# Shaping a minibinder against the ribonuclease P protein

The starting design is a helical minibinder of 88 residues that lays its third and fourth helices against the ribonuclease P protein component from the PVC group of bacteria.

Target sequence: MSTRLPGAKYRSVFDSGRVLKGRLMSAWVVRKPDAGRQAGVVVSKKSFHDAVDRNRAKRIMREAFRLSVDQVPGDSDWVLVGRSSLRGKKVADVAAELRWMCGRC

Starting binder: QNKREKEELKRVLRELLRRLRNGEMSPEEVFNEIQKELNGVPSVDKEIVEMIEDVYEDVKDDDEDYSDEDIKEVLEPMIRQLIKHLSQ

Co-folded model of the target and the binder:
């Protein structure tokens, strides 16, 4: 299963998606028949100045999404935007927030 | 007062969207103008602006070589969402 959202899919998520605001991240999520549990992950250069920190934050969000896949609706695509509060958090923390988001989409 | 401010911003954003779609402005030129127009405007949700900035800069800074067309595909719907938000 691909976890990287293709460029063309960003249009669908942003045009039709809902915004869900969490403590660790914000999410755009769309529910459509042609969606397939794909997620784009984004971190702010303002919040994560060092590329190593940004790549770590992205890896944590991607892993949390993979671990939560059984709870992610099969007809959903996502864009996850990591907030500064994500710094120092673990995959389990992010997965818990994703679980909460999945129950609200 | 806030209503007039929102209506003027929507007019500007619609014009920027038109120029982006028609190729009259590059995605970078449009993004820079959006930041300029929204700077310090109280009626705009700062968190939404920050999300738009974060997404744009991440797509530009990605280790993949995104074309202007790819960046346009991200930026256009984000402008539409901002217009929609200002209409609420």
């Amino acid at each position: 299963m691909s976890t990287r959202l293709p460029g063309a899919k960003y249009r669908s998520v942003f045009d039709s998606g809902r915004v869900l605001k969490g403590r660790l991240m914000s999410a755009w999520v769309v529910r459509k028949p042609d969606a397939g549990r794909q997620a784009g992950v984004v971190v702010s250069k303002k919040s994560f100045h060092d590329a190593v920190d940004r790549n770590r934050a992205k890896r944590i969000m991607r892993e949390a999404f993979r671990l939560s896949v059984d709870q992610v609706p099969g007809d959903s695509d996502w864009v996850l935007v990591g907030r500064s509060s994500l710094r120092g958090k673990k995959v389990a923390d992010v997965a818990a927030e994703l679980r909460w988001m999945c129950g609200r989409c | 007062q806030n209503k007039r401010e929102k209506e003027e911003l929507k007019r500007v954003l619609r014009e920027l969207l038109r120029r982006l779609r028609n190729g009259e402005m590059s995605p970078e030129e449009v993004f820079n103008e959006i930041q300029k127009e929204l700077n310090g405007v109280p009626s705009v949700d700062k968190e939404i602006v920050e999300m738009i900035e974060d997404v744009y800069e991440d797509v530009k800074d990605d280790d993949e070589d995104y074309s202007d067309e790819d960046i346009k595909e991200v930026l256009e719907p984000m402008i539409r969402q901002l217009i929609k938000h200002l209409s609420q």

All structures and outcomes here are computed predictions, with no affinity measured.

Binder Met51, Val55, Val74 and Met78 cover a patch formed by target Tyr10, Phe14, Trp28 and Val42. Around it, acidic binder residues pair with target Arg4, Arg11, Lys21, Lys45, Lys46, Lys58 and Arg83. Each variant makes two changes to the best binder so far, called the parent, and is compared with it.

## The charged rim and the patch it surrounds

Glu53→Tyr + Glu73→Tyr is expected to hurt binding. In the parent, Glu53 on helix 3 forms a salt bridge with target Lys46, and Glu73 on helix 4 forms one with target Arg11. Neutral tyrosines cannot replace these charge pairs, a plausible cost, although the variant's placement is too uncertain to show new contacts.

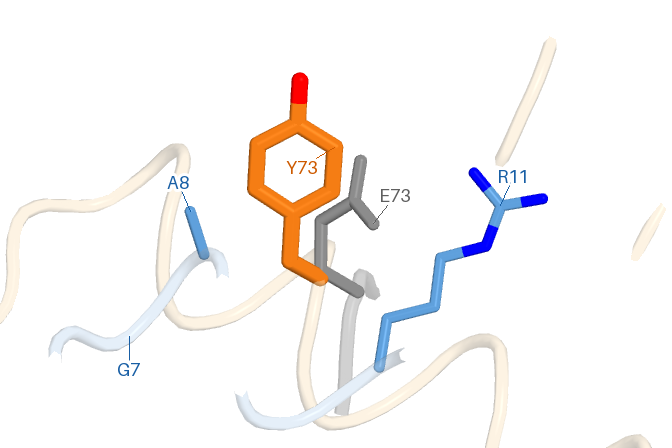
Glu73→Tyr is shown with the old side chain in gray, the new one in orange, and target Gly7, Ala8 and Arg11 in blue. The close-ups each come from a single predicted structure, whose polar contacts are dashed; the text follows the consensus of the predictions, so the two can differ.

With Glu64→Asp + Val74→Gln, predicted binding is reduced. The binder's loop residue Glu64 has no stable partner, whereas Val74 on helix 4 rests against target Tyr10. No reliable complex emerges, but a polar amide may suit that aromatic surface less well than valine.

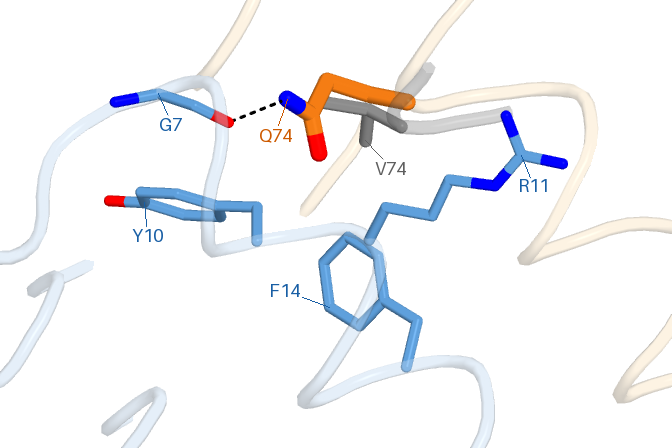
Val74→Gln is shown with target Gly7, Tyr10, Arg11 and Phe14.

Val55→Ala + Asp61→Glu, both on helix 3, also lowers predicted binding. Binder Val55 touches target Phe14 and Val42, while binder Asp61 pairs with target Lys45. Alanine offers less nonpolar surface and glutamate moves the charge outward; without a dependable structure, either could be responsible.

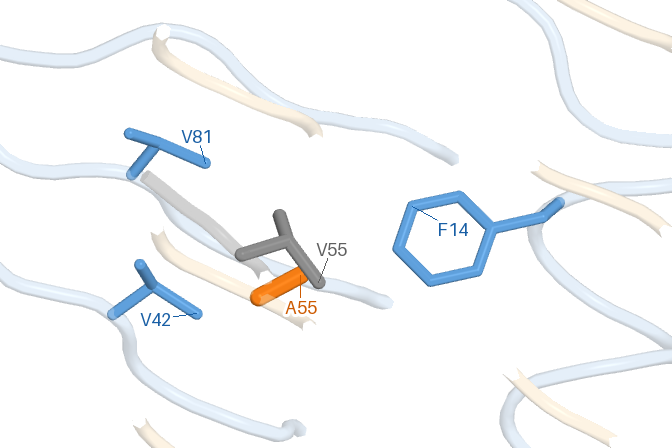
Val55→Ala appears beside target Phe14, Val42 and Val81.

Glu47→Arg + Glu57→Leu is expected to hurt. On helix 3, Glu47 bridges target Lys21 and Arg83, and Glu57 only grazes target Lys45. The new arrangement is uncertain, but an arginine facing two positive groups would probably be repelled.

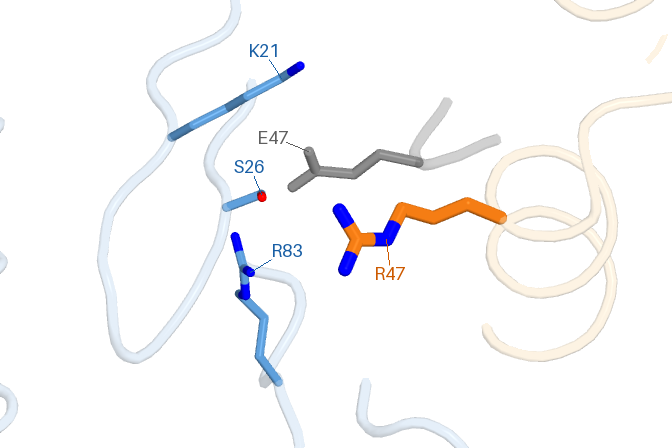
Glu47→Arg is drawn with target Lys21, Ser26 and Arg83.

For Glu64→Trp + Glu73→Thr, predicted binding falls. The binder's loop position 64 has no persistent contact to lose, but threonine cannot keep the salt bridge from binder Glu73 to target Arg11. That loss may matter, though this variant cannot be placed reliably either.

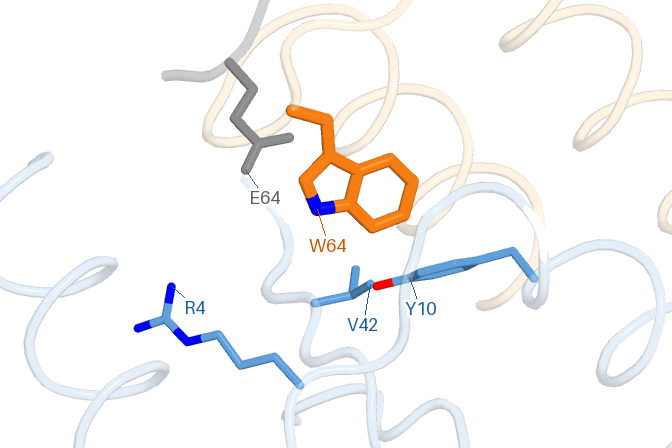
Glu64→Trp is shown with target Arg4, Tyr10 and Val42.

## Around target Ser44, Arg11 and Asp15

Asp54→Thr + Glu73→Asp leaves predicted binding essentially unchanged. On helix 3, Asp54 hydrogen-bonds to target Ser44; threonine gives up that bond and lies against target Val42, Val43, Ser44 and Val81, perhaps an even trade. Binder Asp73 preserves the salt bridge to target Arg11 and also touches target Gly7.

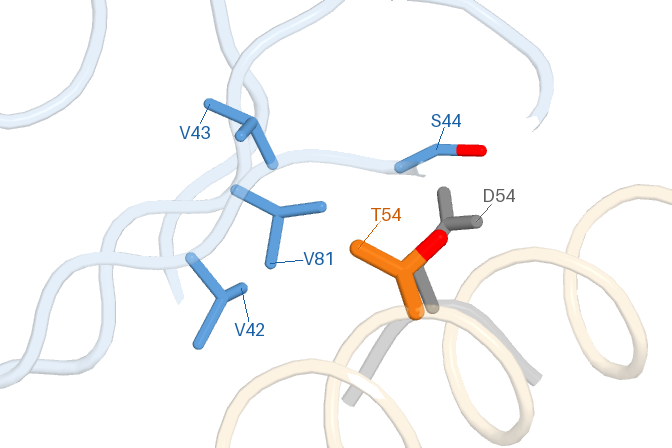
Asp54→Thr appears with target Val42, Val43, Ser44 and Val81.

Glu76→Asp + Arg80→His, on helix 4, is expected neither to help nor to hurt. The shorter acid still pairs with target Arg11. Histidine removes an unfavorable approach to that same arginine but sacrifices a salt bridge to target Asp15, so the effects may cancel. The starting design remains the parent.

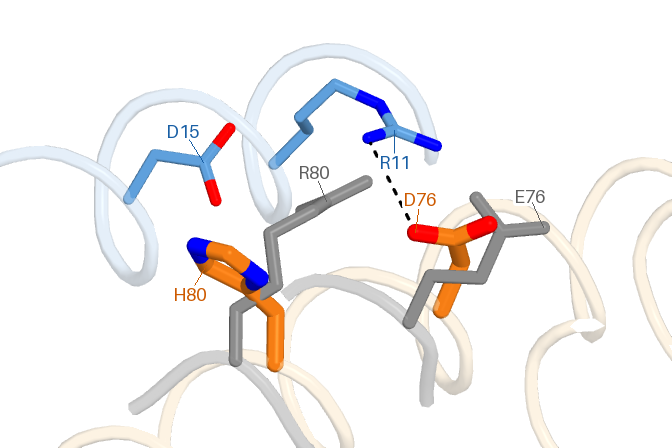
Glu76→Asp + Arg80→His is shown with target Arg11 and Asp15.

With Glu73→Asp + Pro77→Gly, predicted binding is improved, and this variant becomes the parent. Binder Asp73 touches target Arg11, here without a salt bridge. Pro77 on helix 4 presses against target Arg11, Phe14 and Asp15, which glycine scarcely reaches. Elsewhere, binder Ile52 gains contact with target Trp28, and binder Tyr66 meets target Gly7 and hydrogen-bonds to target Tyr10. Removing a proline from within a helix may let the binder settle differently, but neither change is tested alone.

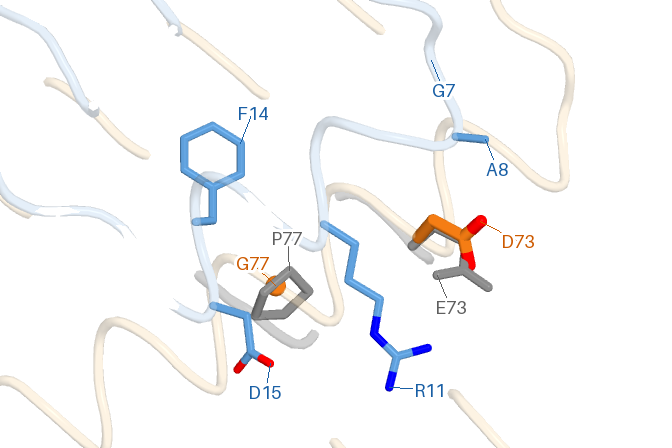
Glu73→Asp + Pro77→Gly is drawn with target Gly7, Ala8, Arg11, Phe14 and Asp15.

## The aromatic patch and its neighboring backbone

Met78→Leu + Lys84→Arg is expected to help, and both helix 4 changes are carried forward. Leucine keeps methionine's contact with target Phe14. Where lysine only skims the surface, arginine hydrogen-bonds to the backbone of target Phe14 and Asp15, as its several donor groups allow. Binder Asp58 also gains a bond to the backbone of target Val43. These bonds could explain the gain, though leucine may contribute.

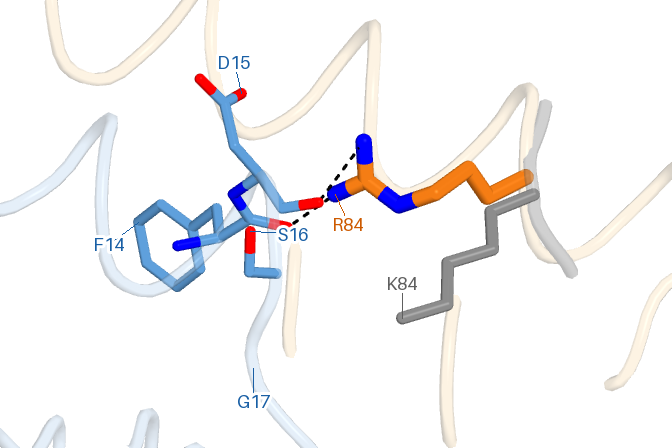
Lys84→Arg is shown with target Phe14, Asp15, Ser16 and Gly17.

Ile52→Val + Tyr66→Phe greatly improves predicted binding and gives the next parent. Val52 on helix 3 still touches target Trp28. In the binder's loop, Phe66 stays against target Gly7 and Tyr10 but loses tyrosine's hydrogen bond. These local contacts hardly explain so large a gain. The smaller side chains may permit a closer fit, since binder Asp70 now reaches target Ala8 and binder Gln81 bonds to the backbone of target Phe14 and Gly17.

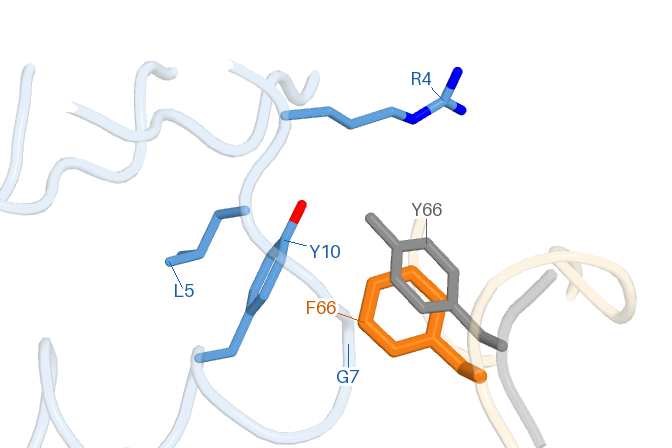
Tyr66→Phe appears with target Arg4, Leu5, Gly7 and Tyr10.

With Gln35→Ile + Val55→Met, predicted binding is sharply reduced. Position 35 on helix 2 makes no lasting target contact in either form. The parent's Val55 nestles among target Phe14, Trp28 and Val42; methionine leaves the tryptophan and extends to target Tyr10 and Val79. Binder Ile48 and Met51 lose target Val19, and binder Val52 loses target Trp28, suggesting that the longer side chain displaces helix 3.

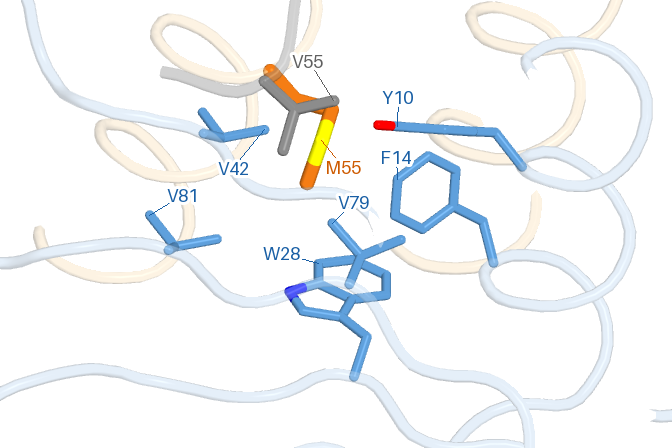
Val55→Met is shown among target Tyr10, Phe14, Trp28, Val42, Val79 and Val81.

## Helix 3 along the target's strands

Asp58→Tyr + Gln81→Ser makes little difference to predicted binding. On helix 3, tyrosine exchanges a salt bridge with target Lys58 for broader packing and a bond to the backbone of target Val41, while binder Glu64 takes over the lysine. On helix 4, serine retains a hydrogen bond to target Trp28 but loses glutamine's backbone bonds. Gains and losses seem to balance, and the parent stays.

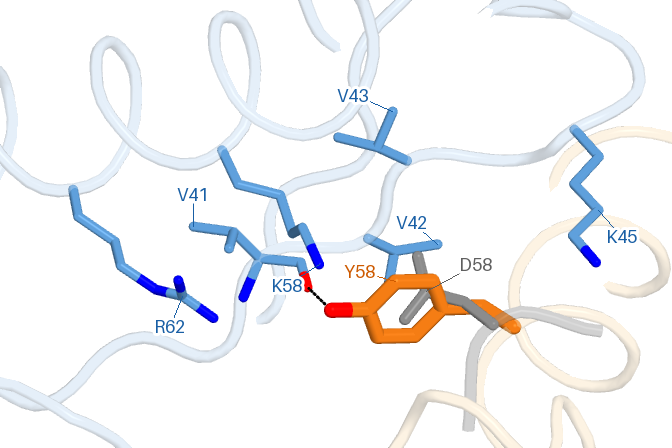
Asp58→Tyr is drawn with target Val41, Val42, Val43, Lys45, Lys58 and Arg62.

After Asp54→Ile + Arg80→Gln, predicted binding is about the same, and neither change is kept. Like threonine earlier, isoleucine trades the hydrogen bond to target Ser44 for contact with nearby target valines. Glutamine relieves the like-charge approach to target Arg11. Possibly offsetting this, binder Glu53 loses target Lys46 and binder Val55 loses target Val42.

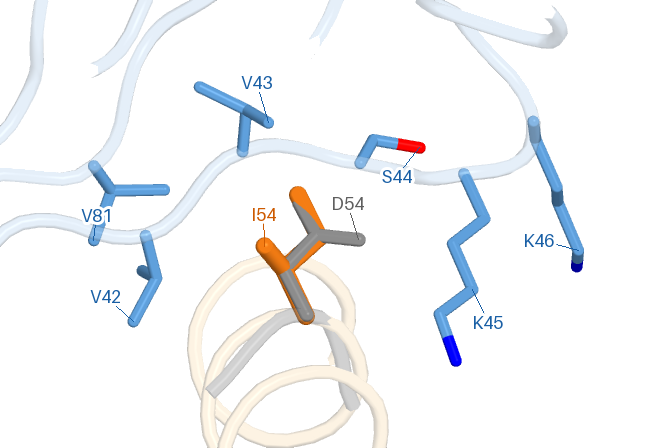
Asp54→Ile appears with target Val42, Val43, Ser44, Lys45, Lys46 and Val81.

Val55→Ile + His85→Val is expected to hurt severely. Isoleucine keeps valine's partners and adds target Val81, while position 85 on helix 4 loses a faint contact with target Val19. Binder Val52 separates from target Trp28, and binder Gln81 from target Phe14. Even one extra carbon may crowd this site, although the histidine change could share the blame.

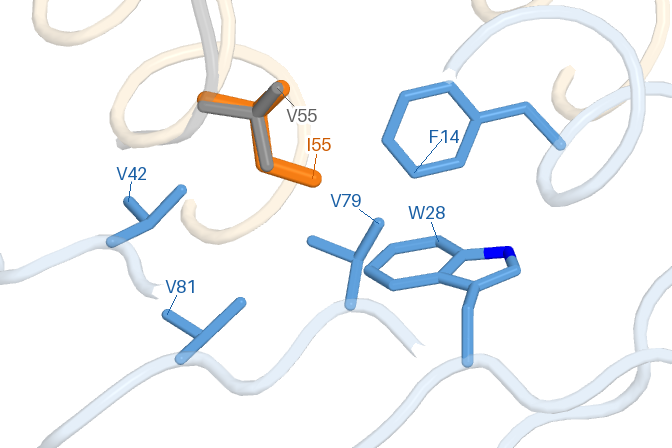
Val55→Ile is shown among target Phe14, Trp28, Val42, Val79 and Val81.

Val55→Ser + Asp61→Tyr reduces predicted binding. Small, polar serine keeps contact with target Phe14 but loses target Trp28 and Val42. Tyrosine forfeits the salt bridge to target Lys45, and binder Arg84 loses its bond to target Phe14. Poorer filling and weaker charge pairing are both plausible causes.

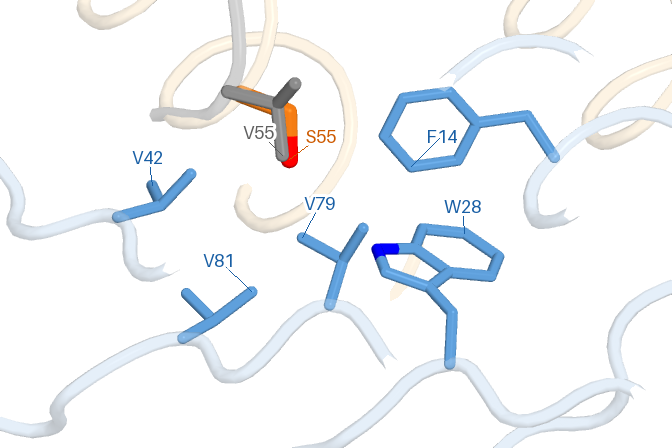
Val55→Ser is drawn with target Phe14, Trp28, Val42, Val79 and Val81.

## The target's amino-terminal helix and loop

For Glu57→Arg + Arg80→Glu, predicted binding drops steeply. Binder position 57 loses a backbone hydrogen bond with target Lys45. Binder Glu80 gains a salt bridge to target Arg11 but sits close to the negative target Asp15, and binder Gln81 loses its hold on target Phe14. Reversing the charge at position 80 may simply swap one repulsion for another, while the new arginine may suit the basic target surface poorly.

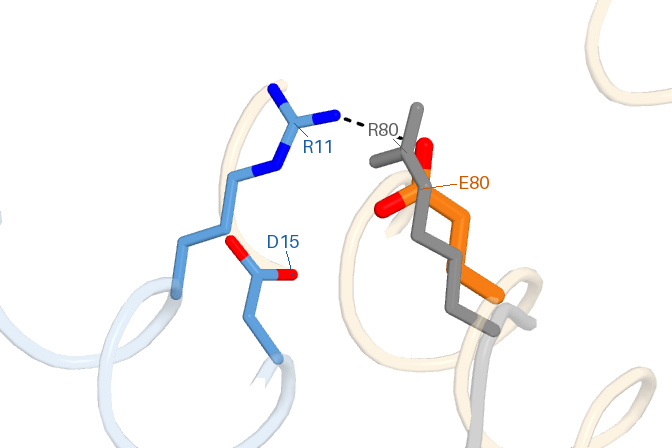
Arg80→Glu is shown with target Arg11 and Asp15.

Asp65→Tyr + Arg84→Val leaves predicted binding roughly unchanged, so the parent is retained. In the binder's loop, tyrosine replaces a salt bridge to target Arg4 with packing along target Arg4, Pro6 and Gly7 and a bond to the backbone of target Leu5. Binder Glu64's neighbor along the loop, Asp62, picks up the salt bridge. These gains may compensate for valine's loss of the backbone bonds to target Phe14 and Asp15.

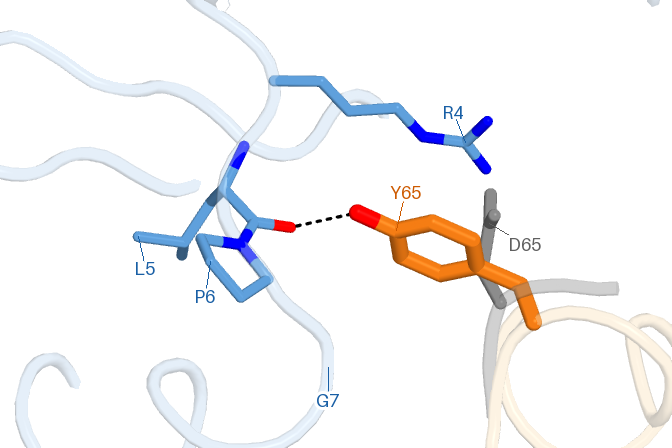
Asp65→Tyr appears with target Arg4, Leu5, Pro6 and Gly7.

## The interface as a whole

The best design carries Ile52→Val + Tyr66→Phe + Glu73→Asp + Pro77→Gly + Met78→Leu + Lys84→Arg. Its predicted binding is greatly improved over the start, and its interface is modelled with confidence.

Final binder: QNKREKEELKRVLRELLRRLRNGEMSPEEVFNEIQKELNGVPSVDKEIVEMVEDVYEDVKDDDEDFSDEDIKDVLEGLIRQLIRHLSQ

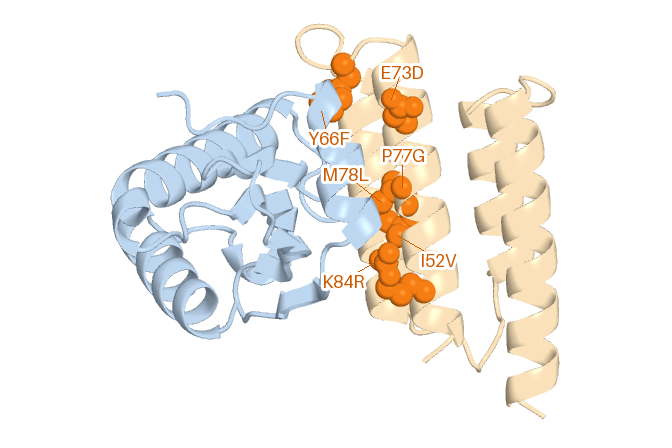
The final complex shows the target in pale blue and the binder in pale orange, with side chains that differ from the start as orange spheres.

The predictions favor a closely fitted nonpolar center, with binder Met51, Val52, Val55, Phe66, Val74 and Leu78 covering target Tyr10, Phe14, Trp28 and Val42. Binder position 55 appears especially demanding: variants with alanine, serine, isoleucine or methionine there all fare worse than those with valine, though each carries a second change. Glycine in place of proline at binder position 77 accompanies a better fit.

Beside this center, the favored design uses hydrogen-bond donors, Gln81 and Arg84, against the target backbone around Phe14, although either can be exchanged when a tyrosine adds contacts elsewhere. At the rim, the predictions favor acids at binder positions 47, 53, 61, 73 and 76, facing target lysines and arginines. Binder position 54 tolerates threonine or isoleucine, and position 80 tolerates histidine or glutamine.

Because the changes come in pairs, these preferences remain inferences. They argue against resizing binder Val55, making binder Val74 polar, reversing charges along the rim, or removing a salt bridge without supplying another contact.